# Designing a minibinder for a bacterial integron gene cassette protein

The target is an integron gene cassette protein from bacteria.

Target sequence: MKLLDEKLISRFRQIGEQIHTKNPLILAKFYAPWNDWEWLVSEYYPEANAFYGYVIKDGRWRWSYFSLPETVGWLQIERDTQFNECFFDI

Starting binder sequence: GASPEPLDADEVIAMIKLLAGGRPSALERLESNEDFPRSYRISIRELREIARYFTEEQREEAYDKLIERARKNGGEATVQEVVDVFREVYEASQ

Folding the sequences together gives this model.
Amino acid sequence: MKLLDEKLISRFRQIGEQIHTKNPLILAKFYAPWNDWEWLVSEYYPEANAFYGYVIKDGRWRWSYFSLPETVGWLQIERDTQFNECFFDI
Amino acid sequence: GASPEPLDADEVIAMIKLLAGGRPSALERLESNEDFPRSYRISIRELREIARYFTEEQREEAYDKLIERARKNGGEATVQEVVDVFREVYEASQ
Repeated sequence: MKLLDEKLISRFRQIGEQIHTKNPLILAKFYAPWNDWEWLVSEYYPEANAFYGYVIKDGRWRWSYFSLPETVGWLQIERDTQFNECFFDI
Repeated sequence: GASPEPLDADEVIAMIKLLAGGRPSALERLESNEDFPRSYRISIRELREIARYFTEEQREEAYDKLIERARKNGGEATVQEVVDVFREVYEASQ
């Protein structure tokens, strides 16, 4: 499945920025199947092709902006198709 | 601890694109988020790759200031220096 489809893009647009939300809604989960890297994504900025979310890498974690690279050789990032929207409560 | 350079670069680049695109929320988050890697260094080459995301107004002021700071620091600027430049630009536009 593509990382972004029209349904997900529309959902990001409907929710918008969540900067002052205590428990923001997580709309998607991306992951790298060859690494312990995950992205719990709350916002998408189409003009920059960039996201805001909770970035988890090799046991480290932070809220950050990020861009996912266009397809590059060995690094594959996938969308978790079993993920349902949920509020972030960690 | 800084992550491997490519992923920190992606986070810094996304941040700069949002700042350059005029998103005040990006500045607010960076000033309040203690975990963001402010000591990460971005090169003049990387700055040039994102120049197209600067608004015309910000390109004339923010971009030139960032390039000048990077030249003074051996071809790189820190994320903190990027934040400082955009803060100055945003304050001047008020």

All structures and binding outcomes here are computed predictions, not measurements.

## 1. A14R, M15I and R23Q

In the binder's first helix, A14 rests against target Y65 and F66, and M15 grazes Y65. In the following loop, R23 forms salt bridges with target E17 and E47 and lies against Y45. What is the predicted verdict on A14R, M15I and R23Q together?

Strongly detrimental. The variant cannot be placed reliably on the target. Crowding at position 14 and lost charge at 23 are plausible causes, but no change is tested alone. The starting design remains the incumbent, the best so far and the basis for the next variant.

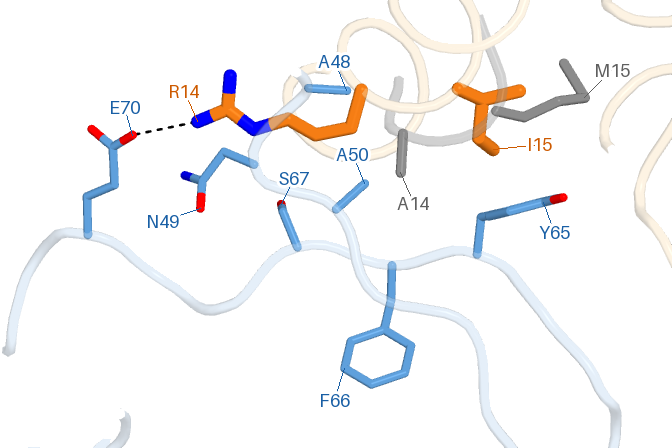
A14R and M15I near target Y65, F66 and S67, with old side chains in gray, new ones in orange and target residues in blue. Only one of the repeated predictions is pictured each time, with dashes for its possible hydrogen bonds; the discussion ignores those that don't recur across predictions.

## 2. D10E

Binder D10, in the first helix, only brushes target F66 and S67. What's the modelled binding outcome of D10E?

An improvement. E10 forms a salt bridge with target K57, meets F66 and T71, and hydrogen-bonds to the S67 backbone. Binder M15 also settles against target Y65, and binder Y53 against target A48. Glutamate's extra methylene probably brings the same charge within reach of partners. This variant becomes the incumbent.

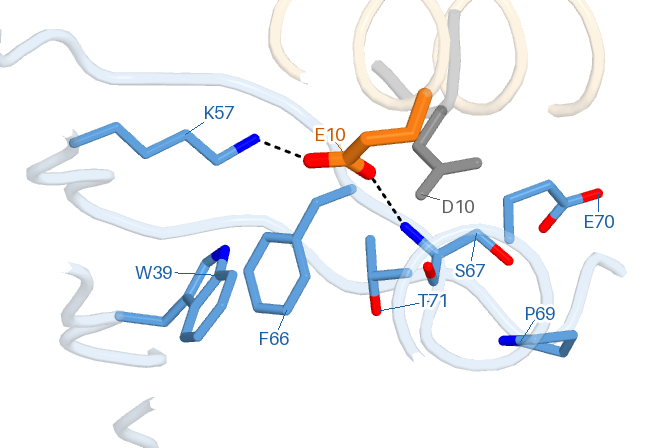
D10E with target K57, F66, S67 and T71.

## 3. R23K

The binder's loop residue R23 pairs with target E17 and E47 while leaning on Y45. What is the expected binding outcome of R23K?

Probably unchanged binding. K23 keeps Y45 and E47 but loses E17, and binder E10 loses its bridge to target K57. The retained positive charge seems sufficient in this setting, but the incumbent keeps R23.

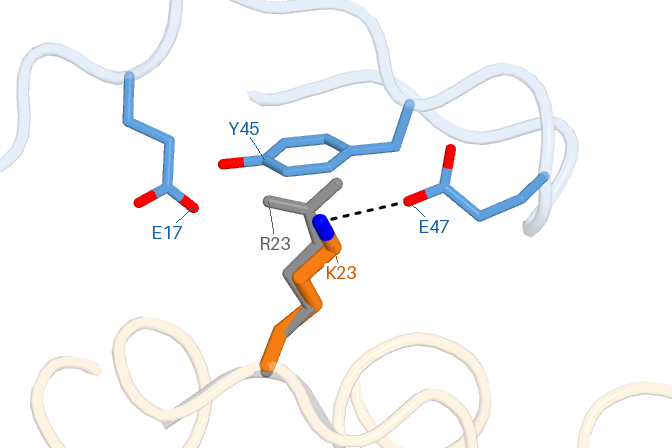
R23K with target E17, Y45 and E47.

## 4. K17W

Binder K17, in the first helix, touches target A48, hydrogen-bonds to its backbone and to S67, and forms a salt bridge with E70. If we make K17W, do we lose predicted affinity?

Yes, it falls sharply. W17 retains only the contact with A48. Gains elsewhere, including binder L18 against target A48, do not compensate. The site probably needs a flexible, charged hydrogen-bond donor more than a large ring. The change is dropped.

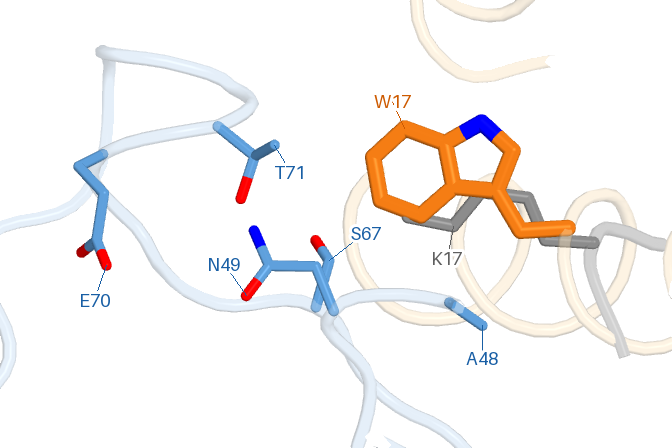
K17W with target A48, S67 and E70.

## 5. L7M

In the binder's opening loop, L7 sits against target W37, and its backbone hydrogen-bonds to K57. In which direction does L7M shift predicted affinity?

Downward. M7 makes no lasting contact with the target. Branched leucine may seat this loop better than the more flexible methionine, so that even the backbone bond depends on the side chain. L7 stays.

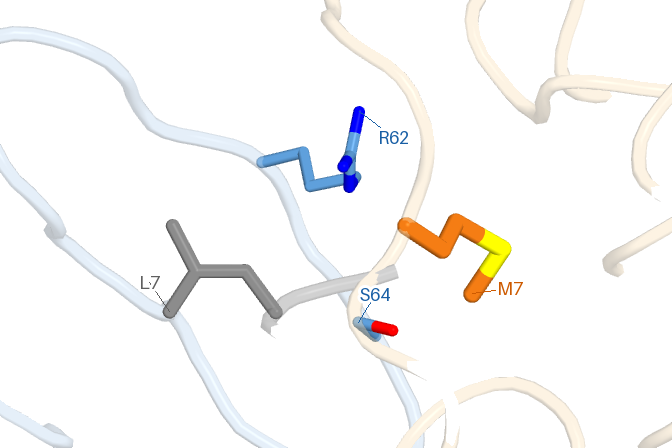
L7M near target R62 and S64, with the old binder laid onto the new pose.

## 6. F36L

F36, in a binder loop, makes only glancing contact with target S64. What is the predicted verdict on F36L?

Detrimental. L36 loses that contact. Despite some gains at binder E10 and D35, binder E11 gives up its bridge to target K57, and binder M15 leaves target Y65. The aromatic ring may help position the interface indirectly, and the incumbent keeps it.

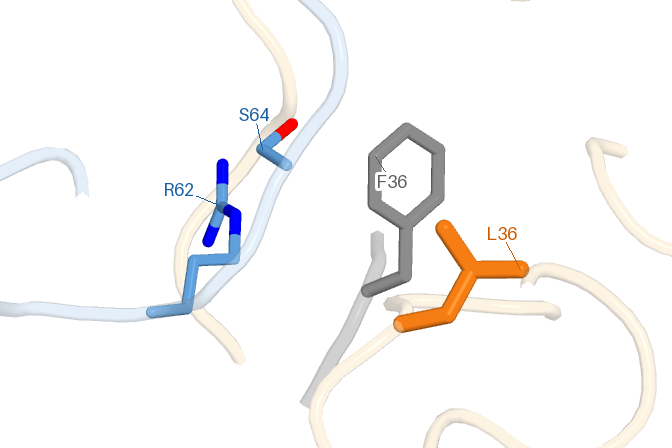
F36L with target R62 and S64.

## 7. K17R, L66I and K72R

Binder K17 engages target A48, S67 and E70, while L66 and K72, in the binder's fourth helix, have no consistent target partners. What's the modelled binding outcome of K17R, L66I and K72R together?

An improvement. R17 still touches A48 and keeps the S67 hydrogen bond and E70 salt bridge, though not the bond to the A48 backbone. I66 and R72 stay out of the interface. Binder L18 gains target A48 and A50, and binder E10 forms a backbone-to-backbone hydrogen bond with target S67, while binder E11 loses its bridge to target K57.

Arginine suits this polar site, but the credit cannot be divided among the changes. All three pass into the new incumbent.

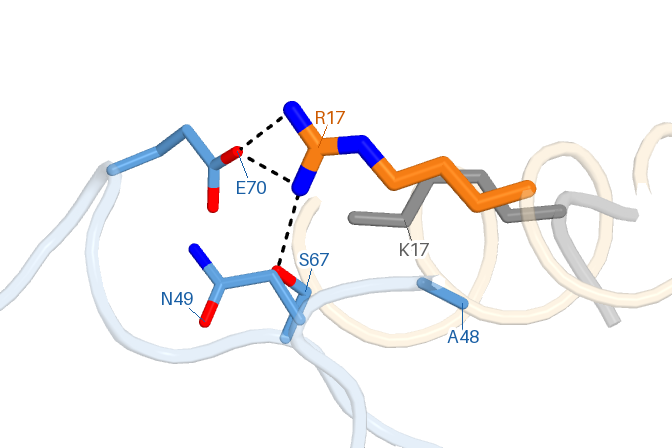
K17R with target A48, S67 and E70.

## 8. D8P, R23K and N33D

All three positions lie in binder loops. D8 forms a salt bridge with target K57, R23 engages target E17, E47 and Y45, and N33 has no regular partner. What is the expected binding outcome of D8P, R23K and N33D?

Probably diminished binding. The binder shifts on the target. D33 gains a salt bridge with target R62, but P8 loses contact and K23 keeps only Y45. The new charge pair apparently cannot offset those lost, and none of the changes is kept.

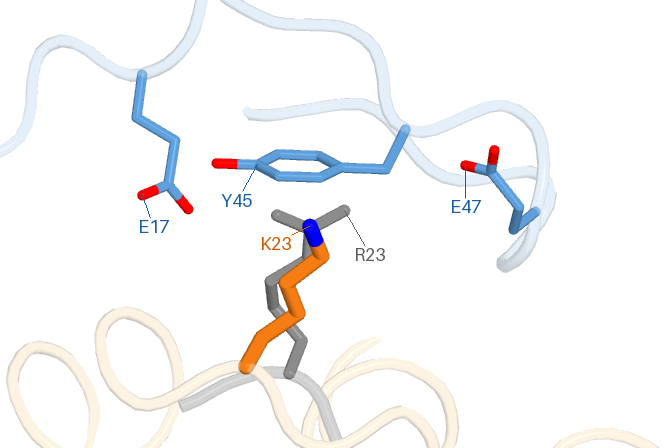
R23K with target E17, Y45 and E47.

## 9. R17W, E28K and R71L

Binder R17 contacts target A48, S67 and E70. E28, in the binder's second helix, touches target I19 and hydrogen-bonds to H20, while R71, in its fourth, lies against target W74. If we make R17W, E28K and R71L, do we lose predicted affinity?

Yes, a great deal. No trustworthy bound arrangement emerges. Tryptophan at position 17 is a suspect, given variant 4, but the other changes may contribute. The incumbent stands.

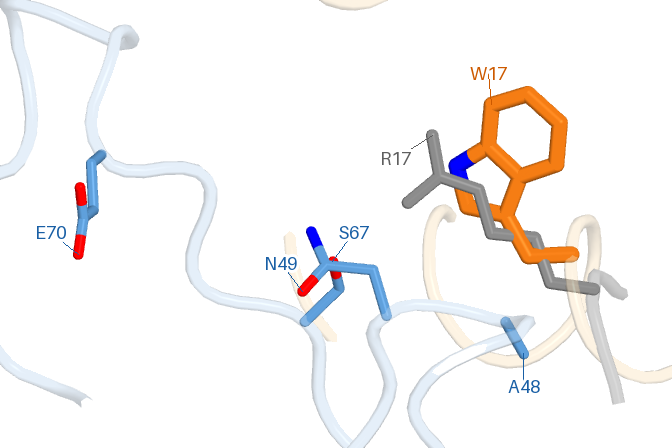
R17W with target A48, S67 and E70.

## 10. F54A

F54 sits in a binder loop without any sustained target contact. In which direction does F54A shift predicted affinity?

Steeply downward. A54 makes no contact either, so the contacts do not explain the result. Removing a large hydrophobic ring may loosen the binder's own fold. F54 stays.

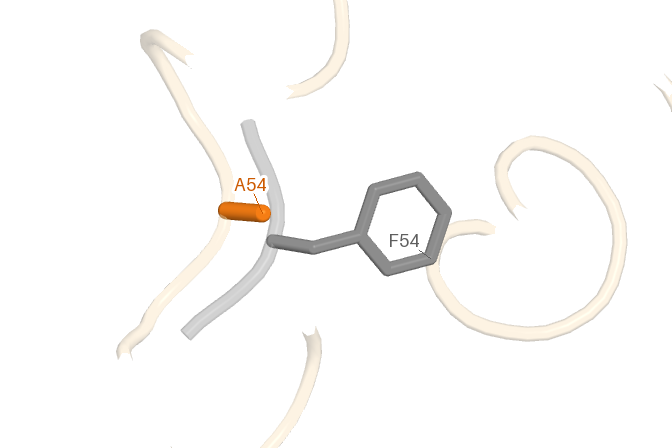
F54A, with no target residue close enough to be drawn.

## 11. R23K

Binder R23 still bridges target E17 and E47 beside Y45, now in an incumbent carrying the changes from variant 7. What is the predicted verdict on R23K here?

Detrimental. K23 touches Y45 but makes neither salt bridge, and new contacts from binder F36 to target S64 and Y65 do not compensate. In variant 3, lysine holds one bridge and is tolerated. Arginine's broad guanidinium group probably spans the two glutamates more dependably, so a conservative swap can fare differently as the design changes. R23 is retained.

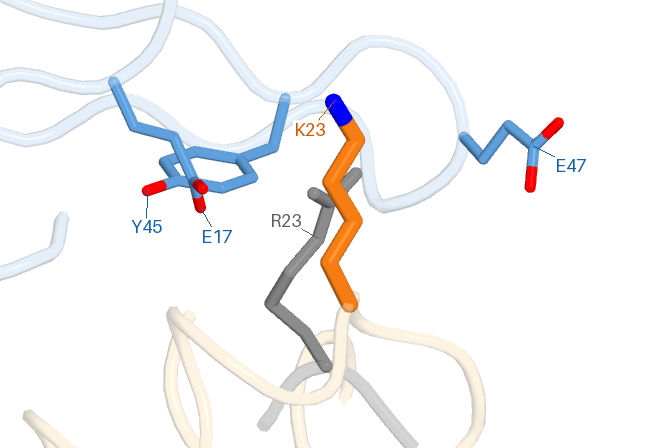
R23K with target E17, Y45 and E47.

## 12. D8P

Just before the first helix, binder D8 lies against target K57 and pairs with its charge. What's the modelled binding outcome of D8P alone?

A large reduction. P8 merely skims target K57 and R62. Proline removes the negative charge and constrains the backbone, and either could matter. Variant 8 suffers less with the same change, perhaps helped by its D33 salt bridge. The incumbent keeps D8.

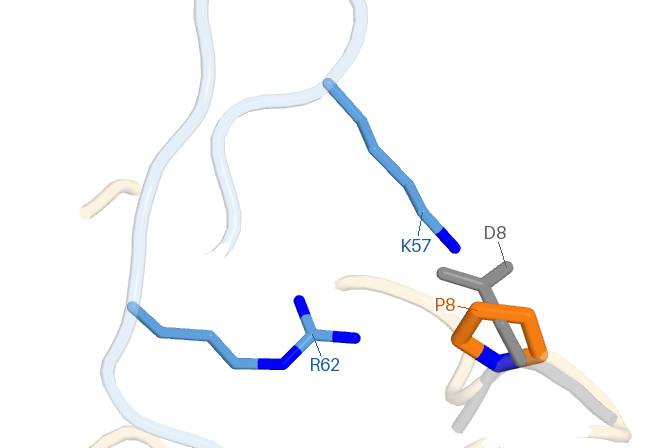
D8P with target K57 and R62.

## 13. R71E

Binder R71 reaches from the fourth helix to target W74. What is the expected binding outcome of R71E?

Probably diminished binding. E71 holds no contact with the target. A long, positive side chain can lie favorably against a tryptophan ring, which the shorter, negative glutamate is probably ill suited to do. The change is discarded.

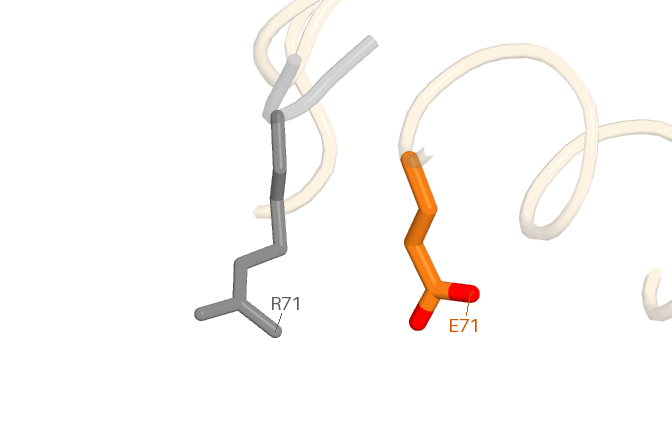
R71E with the old binder laid onto the new pose, and no target residue close enough to be drawn.

## 14. A14V

From the first helix, binder A14 nestles against target Y65, F66 and S67. If we make A14V, do we lose predicted affinity?

Yes, it falls steeply. V14 keeps those neighbors and adds target A50, but binder L18 loses A50 and binder E10 loses its backbone bond to target S67. The branched side chain probably wedges the helix away from a close fit, so touching more residues need not help. A14 stays.

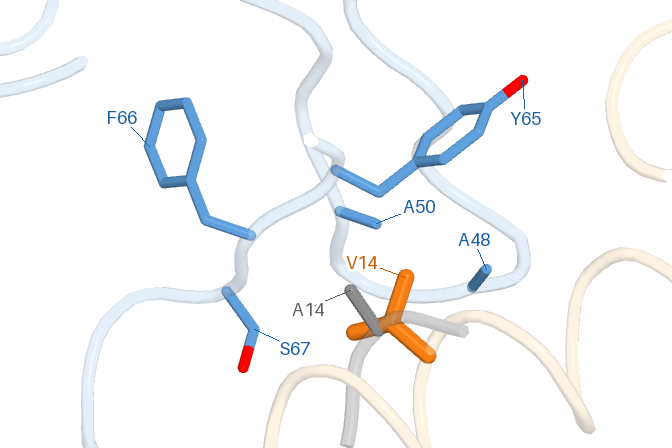
A14V with target A50, Y65, F66 and S67.

## 15. R29I

Binder R29, in the second helix, lies against target I19, Y52 and Y65, forms a salt bridge with E43, and hydrogen-bonds to Y45 and Y65. In which direction does R29I shift predicted affinity?

Sharply downward. The model finds no convincing way to seat the binder. Isoleucine is hydrophobic but lacks arginine's reach, charge and hydrogen-bond donors, which this mixed site probably needs. The incumbent is unchanged.

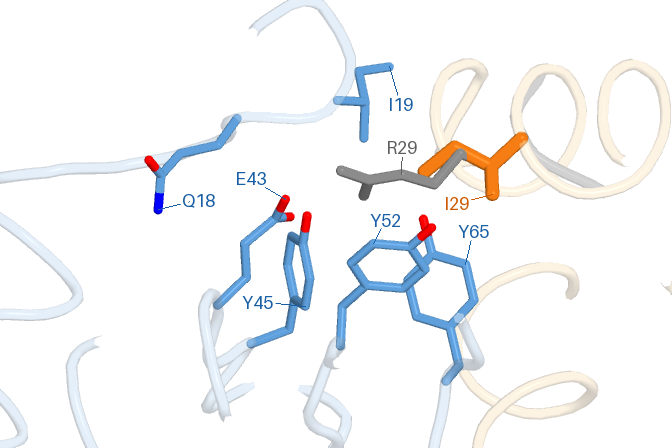
R29I with target I19, E43, Y45, Y52 and Y65.

## 16. R17V

Binder R17 extends past target A48 to bond with S67 and E70. What is the predicted verdict on R17V?

Strongly detrimental. V17 touches only A48, and the binder moves, breaking the bridge from binder D8 to target K57 and the backbone bond from binder E10 to target S67. Both valine and tryptophan forfeit this position's polar links, suggesting that their loss matters more than side-chain size. R17 stays.

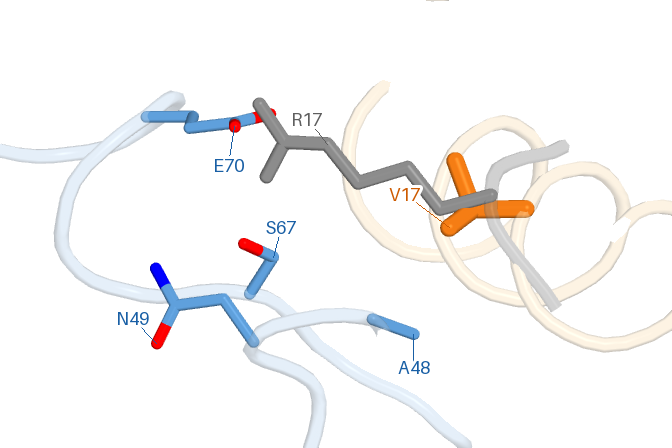
R17V with target A48, S67 and E70.

## 17. E28R

In the second helix, binder E28 rests on target I19 and hydrogen-bonds to H20. What's the modelled binding outcome of E28R?

A reduction. R28 keeps I19 but loses H20. The binder repositions, gaining some contacts while its E10 loses both the bridge to target K57 and the backbone bond to target S67. The histidine probably favors an acidic hydrogen-bond acceptor as its partner. The incumbent keeps E28.

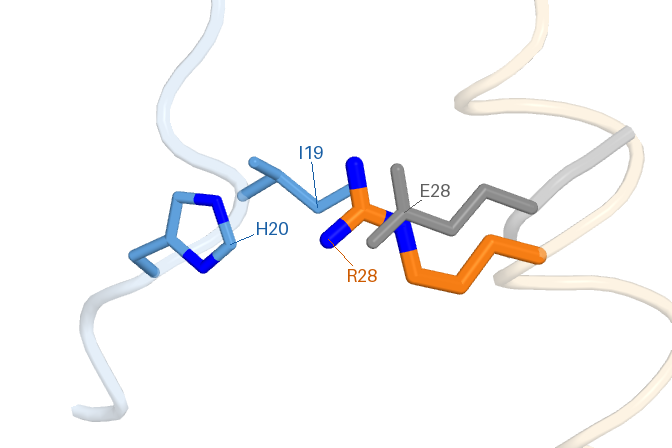
E28R with target I19 and H20.

## 18. E5D, E11Q and I13E

Binder E5, in the opening loop, brushes target R60 and R62. In the first helix, E11 forms a salt bridge with target R62 and hydrogen-bonds to S64, while I13 grazes target S67 and E70. What is the expected binding outcome of E5D, E11Q and I13E?

Probably diminished binding. D5 and E13 find no stable partners, and Q11 keeps just a hydrogen bond to R62. As the binder shifts, its R17 gains bonds to the target backbone, but its D8 and E10 both lose their bridges to target K57. Neutralizing E11 is a plausible cause, though it is not isolated. The variant is set aside.

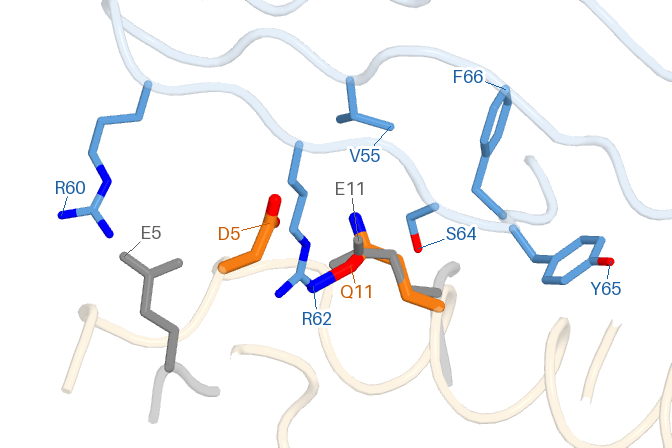
E11Q and E5D with target R60, R62 and S64.

## 19. P6E, A14S and R29K

Binder P6, in the opening loop, lightly touches target R62. Binder A14 fits against target Y65, F66 and S67, and binder R29 engages target I19, E43, Y45, Y52 and Y65. If we make P6E, A14S and R29K, do we lose predicted affinity?

Yes, by a wide margin. E6 has no lasting contact, while S14 adds hydrogen bonds to S67. K29 keeps I19, Y52 and E43 but loses Y45 and Y65. The binder is displaced, and its D8 no longer bridges to target K57. Lysine may be unable to reproduce arginine's hydrogen-bond network, although any of the changes could contribute. The incumbent stands.

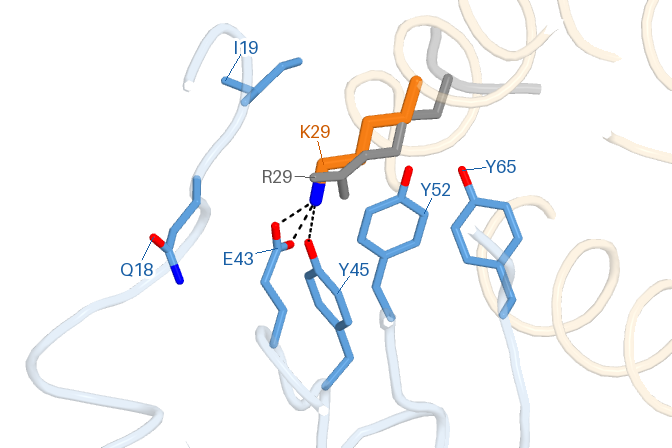
R29K with target I19, E43, Y45, Y52 and Y65.

## What this target wants from a binder

The best design is variant 7, which carries D10E, K17R, L66I and K72R. It is predicted to bind far better than the starting design, and its interface is modelled with confidence.

Final binder sequence: GASPEPLDAEEVIAMIRLLAGGRPSALERLESNEDFPRSYRISIRELREIARYFTEEQREEAYDKIIERARRNGGEATVQEVVDVFREVYEASQ

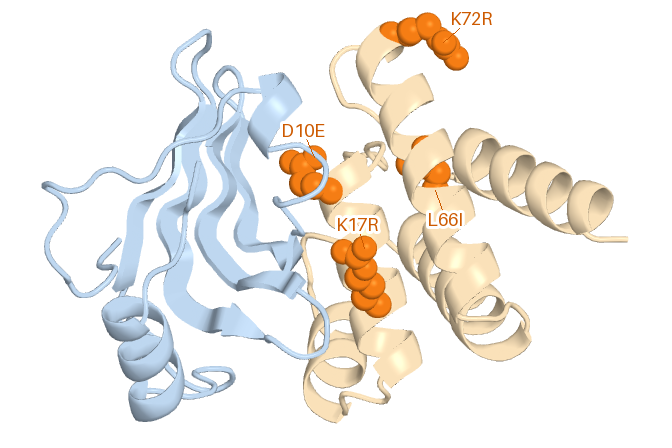
The final complex, with the target in pale blue, the binder in pale orange and side chains that differ from the start as orange spheres.

The predictions favor a closely fitted hydrophobic center. Binder A14, M15, L18 and A26 gather around target Y65, with L18 also covering Y45, A48 and A50. Position 14 does best as a small alanine, although the other three are never changed alone.

Around that center, they favor matched polar partners. Acidic binder D8 and E10 face target K57, with glutamate preferred at position 10, and binder E11 faces target R62. Binder position 17 needs a long, positive side chain for target S67 and E70. Arginine suits binder position 23, between target E17 and E47, and position 29, among target E43 and the tyrosines. At the edges, binder E28 pairs with target H20, and binder R71 rests on target W74.

The predictions disfavor added bulk at binder position 14, hydrophobic replacements at 17 or 29, proline at 8 and charge reversals at 28 or 71. They also favor keeping binder L7, F36 and F54, even though the two phenylalanines make little or no contact with the target.